# Mutating a nanobody against an HPt domain-containing protein

The target is an HPt domain-containing protein from a Nitrospinaceae bacterium.

Target sequence: MDLQDGKCNRQRIVVNIDPDLEELIPGYLGNRLKDIQNAQALLSTGDFESIQRMGHTMKGSGGGYGFDFISAIGLALEEDAKEKNVKNIQASLNSLCDFLERVQVVYK

Starting nanobody, numbered sequentially along its chain: QVQLVESGGGLVQAGGSLRLSCAASGFTSSLRFVAWYRQAPGKEREWVAAIVTKSGEAKYADSVKGRFTISRDNAKNTVYLQMNSLKPEDTAVYYCYVIDGSIYWGQGTQVTVSA

Backbone model:
């Protein structure tokens, strides 16, 4: 990521999550990190259909886990893949990565 | 040189409305992934709304659904946040956020909602 963006690490992004989901959240977020890695591999082979499906799944799951922003990223990724727009796919993946680095989950 | 400049903040009574603007310059193409975040005093920043598709499909945080509307005017390279039915808990600095190869933040505009 851009070193200029990294210099503002104290700008955390808070997400308030239902305490009933607490035990599920680390796994859910960890799977999003894996999604980024998998999408980079899919992009390198031009497998836009698999990226589109990943985006669709992410769009559908984010809200249920309390991460509306992840659902928004999923929708963007789904559209980017439909258009085979490599630059936009990478931008969406970078946004997800940045969010995961900054997110601070608060259970209440 | 990329710049994001927010405006439209101010003091408003509960139940009132404000419209925030984010003027973008230095981008070579239409704004596509645009969002608003906010940060209340003593708290961490939180996401509010985004436009994430070419056609302008929007997503919202649960706390603002039905009250806030994000929009985009590509001819003016400007992003808006229409905030209706404002509540004291909406008091925050509101930041424009754009992704275009890199992540860009605006300087913020203060919104204060009095009871």
């Amino acid at each position: 990521m851009d070193l200029q963006d990294g210099k503002c690490n104290r700008q955390r992004i808070v997400v308030n999550i239902d305490p009933d989901l607490e035990e599920l959240i680390p796994g859910y977020l960890g799977n999003r990190l894996k999604d980024i890695q998998n999408a980079q591999a899919l992009l390198s082979t031009g497998d836009f259909e698999s990226i589109q499906r990943m985006g669709h799944t992410m769009k559908g799951s984010g809200g249920g886990y309390g991460f509306d922003f992840i659902s928004a990223i999923g929708l963007a990724l789904e559209e980017d893949a439909k258009e085979k727009n490599v630059k936009n796919i990478q931008a969406s993946l970078n946004s997800l990565c940045d969010f995961l680095e900054r997110v601070q989950v608060v259970y209440k | 040189q990329v710049q994001l400049v927010e405006s439209g903040g101010g003091l408003v009574q509960a139940g009132g409305s404000l419209r925030l603007s984010c003027a973008a310059s230095g981008f070579t193409s239409s704004l596509r992934f645009v969002a608003w975040y906010r940060q209340a005093p003593g708290k961490e920043r939180e996401w509010v709304a985004a436009i994430v598709t070419k056609s302008g499909e929007a997503k919202y945080a649960d706390s603002v659904k039905g009250r806030f509307t994000i929009s985009r005017d590509n001819a003016k390279n400007t992003v808006y946040l229409q905030m209706n039915s404002l509540k004291p808990e909406d008091t925050a600095v509101y930041y424009c956020y754009v992704i275009d190869g890199s992540i860009y933040w605006g300087q913020g505009t203060q919104v204060t909602v009095s009871a």

All structures and effects described here are computed predictions, not measurements, and real binding may differ.

## Trial 1: F33Y

The F33Y variant shows greatly reduced predicted binding. In CDR1 of the binder, F33 rests on a hydrophobic patch formed by the target's helical residues F69, I73 and A76. Tyrosine adds only a hydroxyl, yet the variant cannot be placed reliably on the target. The patch probably lacks either room or a hydrogen-bond partner for that group. The starting sequence remains the working design.

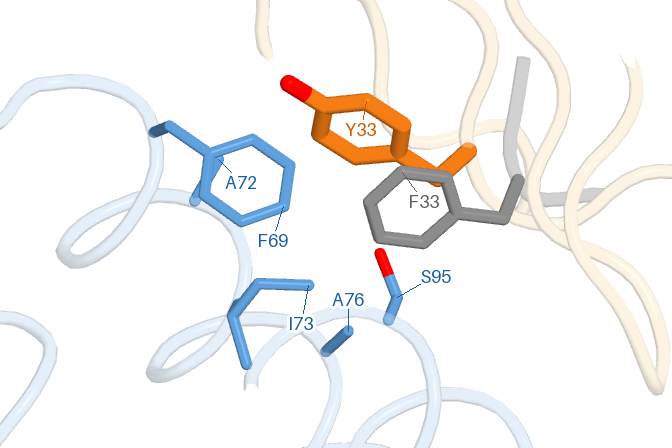
F33Y beside target F69, I73 and A76, with the old side chain in gray, the new one in orange and target residues in blue. The close-ups each come from a single predicted structure, whose polar contacts are dashed; the description keeps to bonds found in a majority of the models.

## Trial 2: A58T/S102G/I103T

Introduced into the working design, A58T/S102G/I103T produces a loss in predicted binding. Binder A58 in CDR2 and S102 in CDR3 have no steady contact with the target, while I103 lies against target D98. Shortening I103 or loosening the loop with glycine could be responsible, but the variant's pose is uncertain and the effects cannot be separated. None of the mutations is kept.

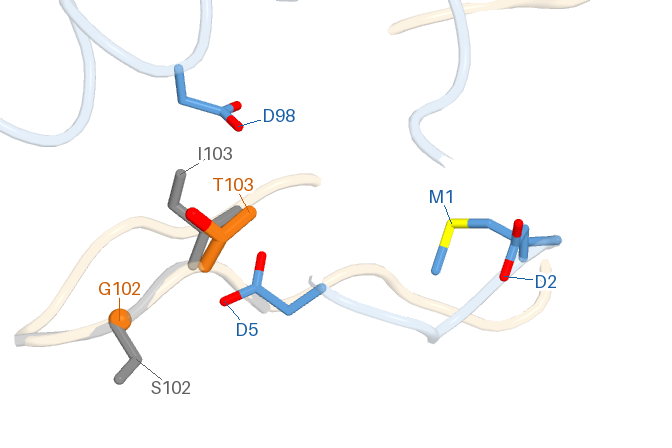
I103T and S102G, shown with target M1, D2, D5 and D98.

## Trial 3: V52P

For mutant V52P, predicted binding is enhanced. In CDR2, valine touches target A72, L75 and A76, whereas proline keeps A72 and L75. Elsewhere, binder R32 gains hydrogen bonds to target N88 and S92, and binder Y97 settles against target F69. The salt bridge from binder K54 to target E83 is lost, as is a backbone hydrogen bond between binder D62 and target D68.

Since proline adds no contact of its own, it may help by restricting the backbone and seating the rest of the interface more favorably. V52P joins the working design.

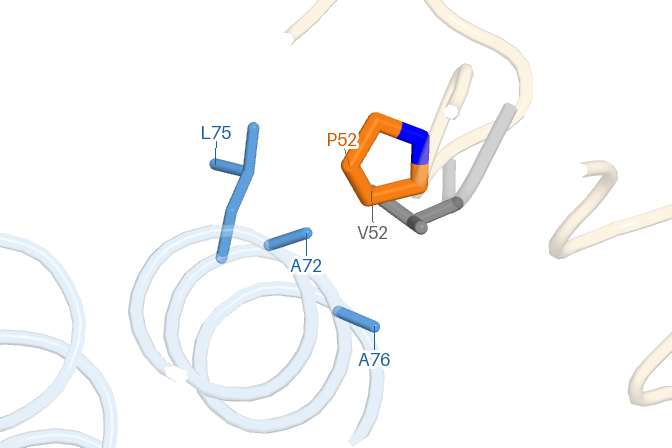
V52P next to target A72, L75 and A76.

## Trial 4: R32Q

The R32Q variant shows much weaker predicted binding and is discarded. In CDR1, R32 forms a salt bridge with target D80 and hydrogen bonds with target N88 and S92. Glutamine can still form hydrogen bonds, but it is shorter and neutral, and no dependable pose emerges. This polar site appears to need arginine's charge, its reach or both.

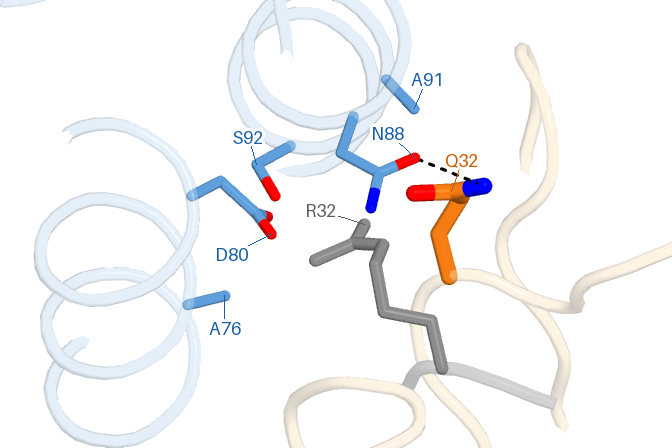
R32Q among target D80, N88 and S92.

## Trial 5: Y97F

Placed in the working design, Y97F produces a large loss in predicted binding and is not kept. In CDR3, Y97 lays its ring against target F69 and forms a hydrogen bond with target S95. Phenylalanine retains the ring without the hydroxyl, and the complex becomes uncertain. This suggests that the hydrogen bond helps anchor the ring.

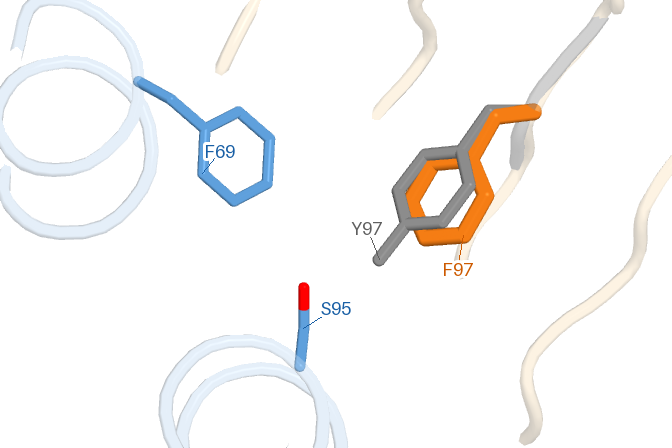
Y97F laid onto the earlier design's pose, with target F69 and S95.

## Trial 6: F33Y/P52G/S102Q

For mutant F33Y/P52G/S102Q, predicted binding is sharply diminished. Binder F33 covers target F69, A72, I73 and A76, binder P52 meets target A72 and L75, and binder S102 only grazes target A91. The variant has no reliable pose and is dropped. F33Y was damaging alone and may suffice to explain this, although trading rigid proline for flexible glycine could add to the loss.

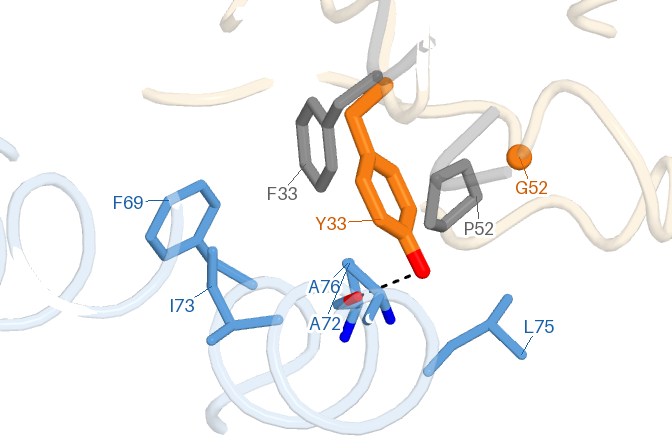
F33Y and P52G along target F69, A72, I73, L75 and A76.

## Trial 7: I99P

The I99P variant shows far weaker predicted binding and is set aside. In CDR3, I99 sits against target A91 and S95, and with proline there the binder finds no well-defined position. Proline removes a backbone NH and constrains the chain, so the cause may be a distorted loop as much as lost packing.

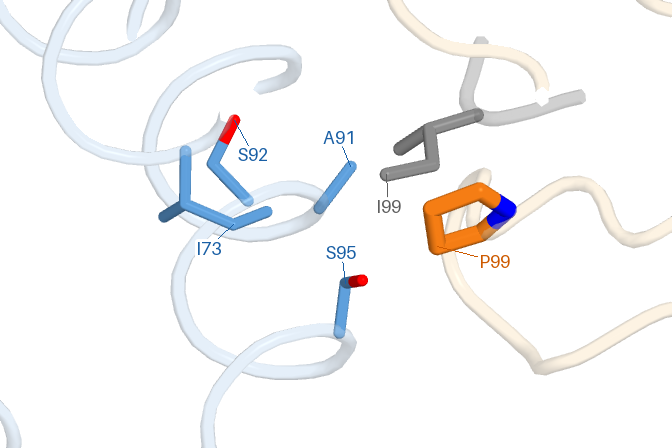
I99P near target I73, A91, S92 and S95.

## Trial 8: P52L

Introduced into the working design, P52L lowers predicted binding. Leucine keeps target L75 and reaches target A76 and E79, but leaves A72. The salt bridge from binder K54 to target E83 returns, while binder T53 loses its packing against target L75 and E79. The larger side chain seems to make its contacts at its neighbor's expense, and proline stays.

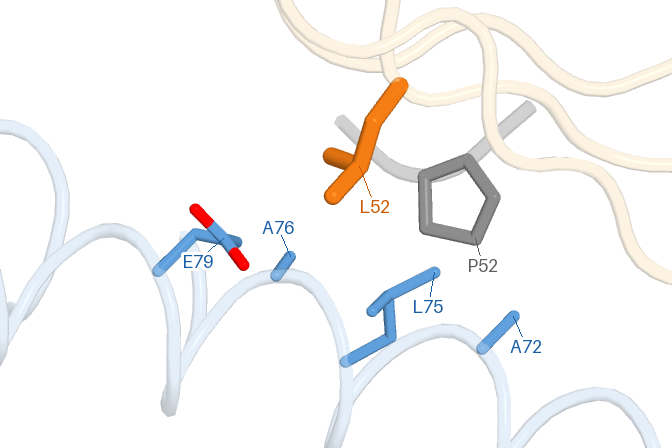
P52L facing target A72, L75, A76 and E79.

## Trial 9: R32E/K59R/Y97L

For mutant R32E/K59R/Y97L, predicted binding is greatly diminished. R32E puts a negative charge where arginine paired with target D80, and Y97L removes the ring and hydroxyl that met target F69 and S95. K59R, in CDR2 beside target A72, conserves the charge. The earlier single mutations point toward binder positions 32 and 97, but there is no trustworthy pose to check this against. The set is rejected.

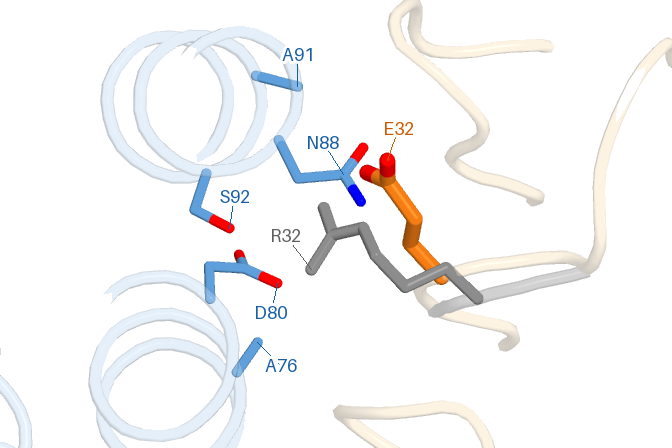
R32E laid onto the earlier design's pose, with target D80, N88 and S92.

## Trial 10: P52T/E57R/K59S

The P52T/E57R/K59S variant shows strongly reduced predicted binding and is not retained. All three positions lie in CDR2, facing target A72 or L75. The mutations remove the proline's constraint, reverse a peripheral charge and shorten the side chain at binder position 59. With the variant's placement unresolved, the contacts do not reveal which matters most.

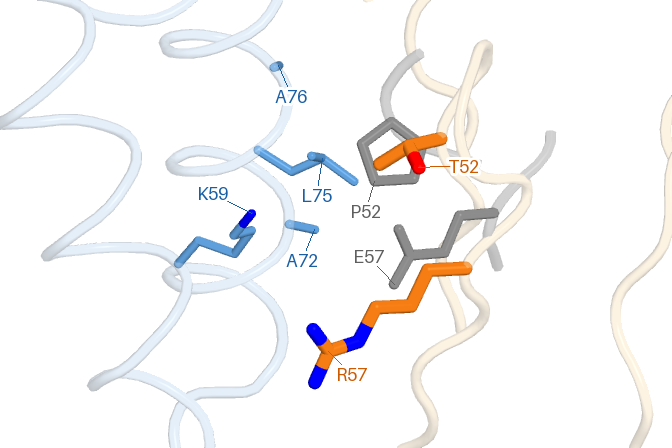
P52T and E57R, shown with the target's K59, A72, L75 and A76.

## Trial 11: Y97D/G101F/S102A

In the working design, Y97D/G101F/S102A produces a large predicted loss of binding. Aspartate cannot supply the aromatic contact of binder Y97 with target F69. Binder G101 skims target K87, N88 and A91, where a phenyl ring might not fit, and binder S102 has only a marginal contact with A91. Either of the first two mutations could explain why no clear pose forms. The working design is unchanged.

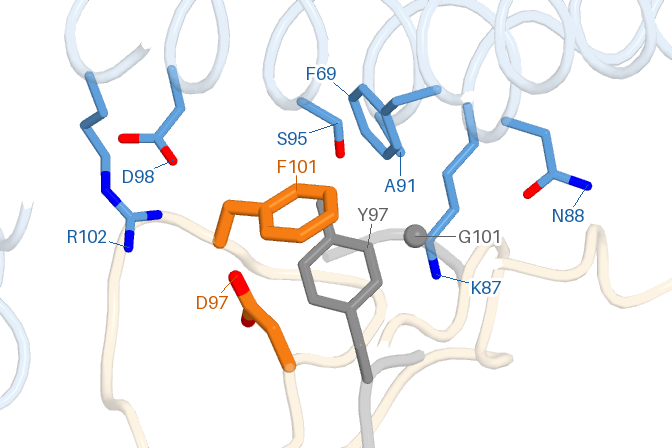
Y97D and G101F with target F69, K87, N88, A91 and S95.

## Trial 12: E57A/K59F/I99T

For mutant E57A/K59F/I99T, predicted binding is greatly enhanced. Where binder K59 met only target A72, F59 spreads across target S71, A72 and L75. Binder A57, like the glutamate before it, just brushes L75, and binder T99 touches target A91 and S95 more lightly than isoleucine did.

Binder T53 gains packing against target A76 and a hydrogen bond to target E79, and binder G101 gains a backbone hydrogen bond to target N94. Lost are the hydrogen bonds from binder R32 to target N88 and from binder E44 to target Q11, along with binder I103's contact with target S95.

An aromatic ring covering a largely nonpolar helix face is a plausible source of the gain, and removing a glutamate near an acidic surface may also help. No mutation is tested alone, however, and all three join V52P in the working design.

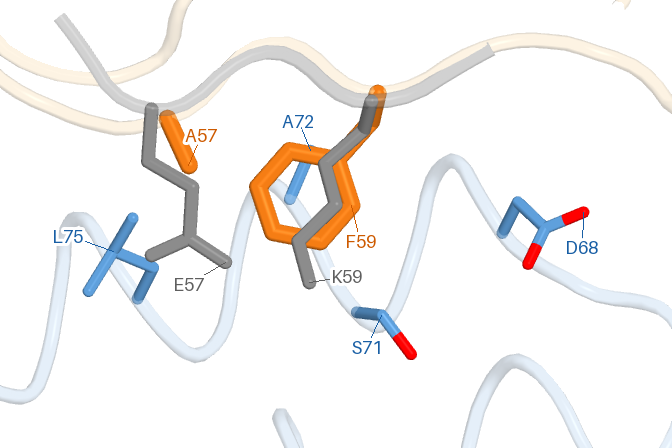
K59F and E57A beside target D68, S71, A72 and L75.

## Trial 13: Y97F

The Y97F variant of the new working design again shows greatly reduced predicted binding and is discarded. This time the contacts can be followed. The hydrogen bond to target S95 is gone, the ring scarcely reaches target F69, and the binder's framework Y37 also loses F69. The hydroxyl thus appears to hold a small aromatic cluster in place.

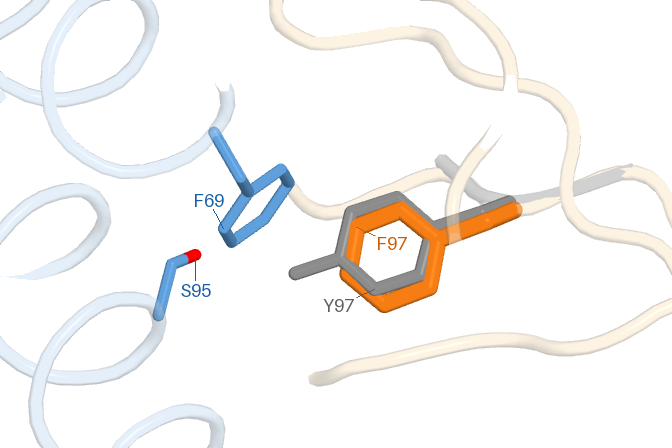
Y97F next to target F69 and S95.

## Trial 14: F33L/P52V/F59K

Introduced into the working design, F33L/P52V/F59K produces a steep fall in predicted binding. Binder L33 retains only target F69 from the patch that phenylalanine covered. Of the restored starting residues, V52 loses target A72, and K59 loses target S71 and L75. Binder T53 gives up its hydrogen bond to target E79, and binder Y37 leaves target F69. New contacts from binder A50 to target F69 and from binder K54 to target E83 apparently cannot compensate, and the set is dropped.

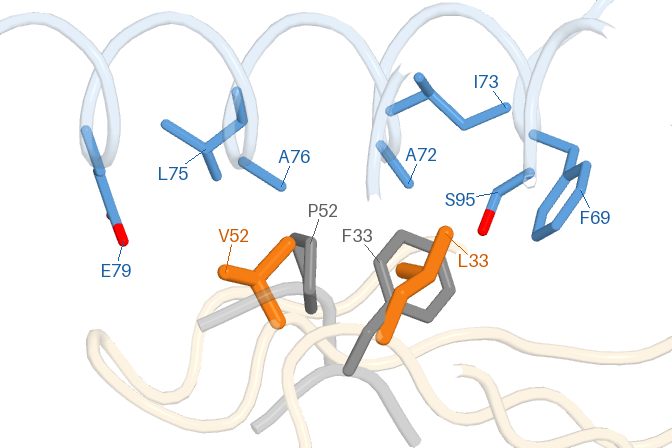
F33L and P52V against target F69, A72, I73, L75 and A76.

## Trial 15: P52V/F59K/D100Q

For mutant P52V/F59K/D100Q, predicted binding is much diminished. Even with F33 intact, binder V52 loses target A72, binder K59 loses target L75, and binder T53 parts from target A76 and E79. In CDR3, Q100 lacks aspartate's faint contacts with target K87 and A91. Binder A57 now rests on L75, and the salt bridge from binder K54 to target E83 returns, again without rescuing the design. The CDR2 reversions are the likelier cause, though D100Q may contribute. None is kept.

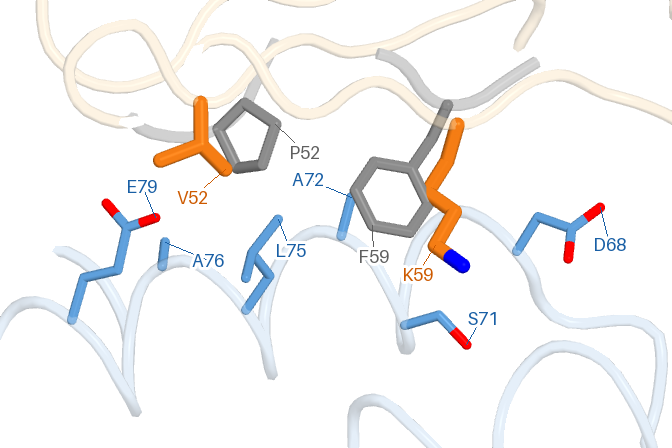
F59K and P52V with target S71, A72, L75, A76 and E79.

## Trial 16: F33I/T53H/A57R

The F33I/T53H/A57R variant shows far lower predicted binding and is rejected. Binder I33 holds only target A76, and binder A50 replaces Y37 against target F69. Binder H53 forms a hydrogen bond to target E83 in place of threonine's bond to E79. Binder R57 lies on target L75 but brings its positive charge close to the target's own K59. Poorer coverage of the hydrophobic patch and charge repulsion may both contribute.

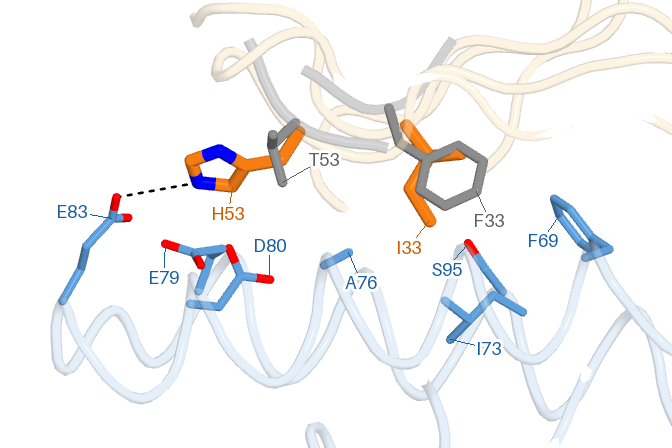
F33I and T53H near target F69, I73, A76, E79 and E83.

## Trial 17: F33K/D100E/G101S

Added to the working design, F33K/D100E/G101S produces a large loss in predicted binding and is not adopted. F33K directs a charge at the nonpolar patch around target F69 and I73. D100E lengthens a side chain with little contact, while G101S could disturb the backbone hydrogen bond to target N94. Burying lysine is the most obvious cost, but no reliable pose is available to confirm it.

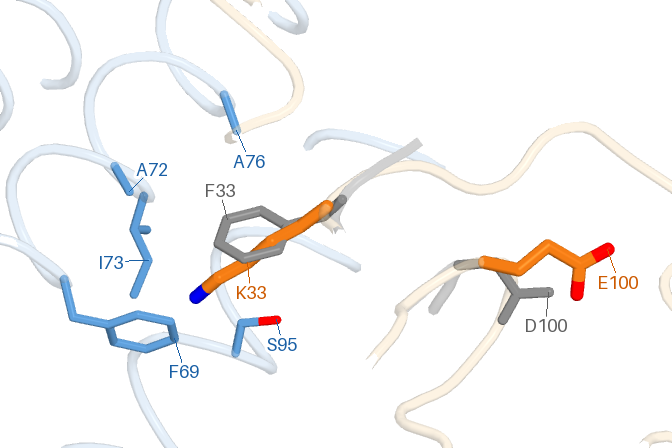
F33K and D100E laid onto the earlier design's pose, with target F69, A72, I73, A76 and S95.

## Trial 18: P52M/Y97S/I103R

For mutant P52M/Y97S/I103R, predicted binding is severely diminished. A long, flexible methionine replaces the proline lying on target A72, L75 and A76, and serine removes the ring that meets target F69. Arginine at binder position 103 could in principle pair with target D98, but the complex is too uncertain to show this or to apportion the loss. The working design stands.

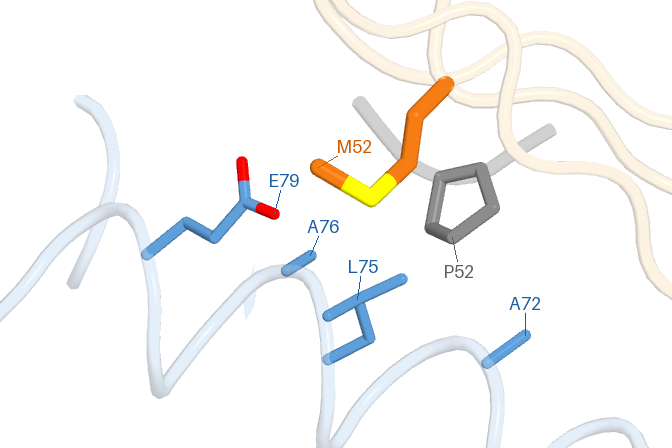
P52M laid onto the earlier design's pose, with target A72, L75, A76 and E79.

## The final design and what the target favors

The best design is that of trial 12, carrying V52P/E57A/K59F/I99T. Its interface is modelled with confidence, and its predicted binding is far better than that of the starting nanobody.

Final sequence: QVQLVESGGGLVQAGGSLRLSCAASGFTSSLRFVAWYRQAPGKEREWVAAIPTKSGAAFYADSVKGRFTISRDNAKNTVYLQMNSLKPEDTAVYYCYVTDGSIYWGQGTQVTVSA

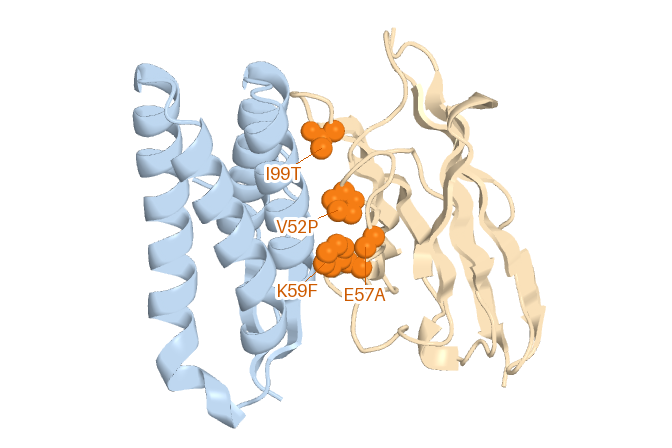
The whole final complex, with the target in pale blue, the binder in pale orange and the side chains that differ from the start as orange spheres.

The predictions favor a binder that covers the target's helix face at F69, A72, I73, L75 and A76 and makes specific polar contacts around it. Single mutations give the firmest guidance. They support phenylalanine at binder position 33 on the hydrophobic patch, tyrosine at 97 linking target F69 and S95, arginine at 32 opposite target D80, and proline at 52. The two aromatics are not interchangeable: a hydroxyl is favored at 97, where it has a partner, and disfavored at 33.

Phenylalanine at binder position 59, alanine at 57 and threonine at 99 are favored as a group, accompanied by hydrogen bonds from binder T53 to target E79 and from binder G101 to target N94. The binder's framework also contributes, though it was never mutated: Y37, E44 and R45 lie along target Q11 to V14, and W47 meets target D68 and F69.

The predictions argue against glutamine at binder position 32, leucine at 52 and proline at 99. Combined mutations also suggest avoiding aliphatic or charged residues at 33, nonaromatic residues at 97, a negative charge at 32 and arginine at 57. They favor preserving the fit of CDR2 along the helix over recovering the salt bridge from binder K54 to target E83.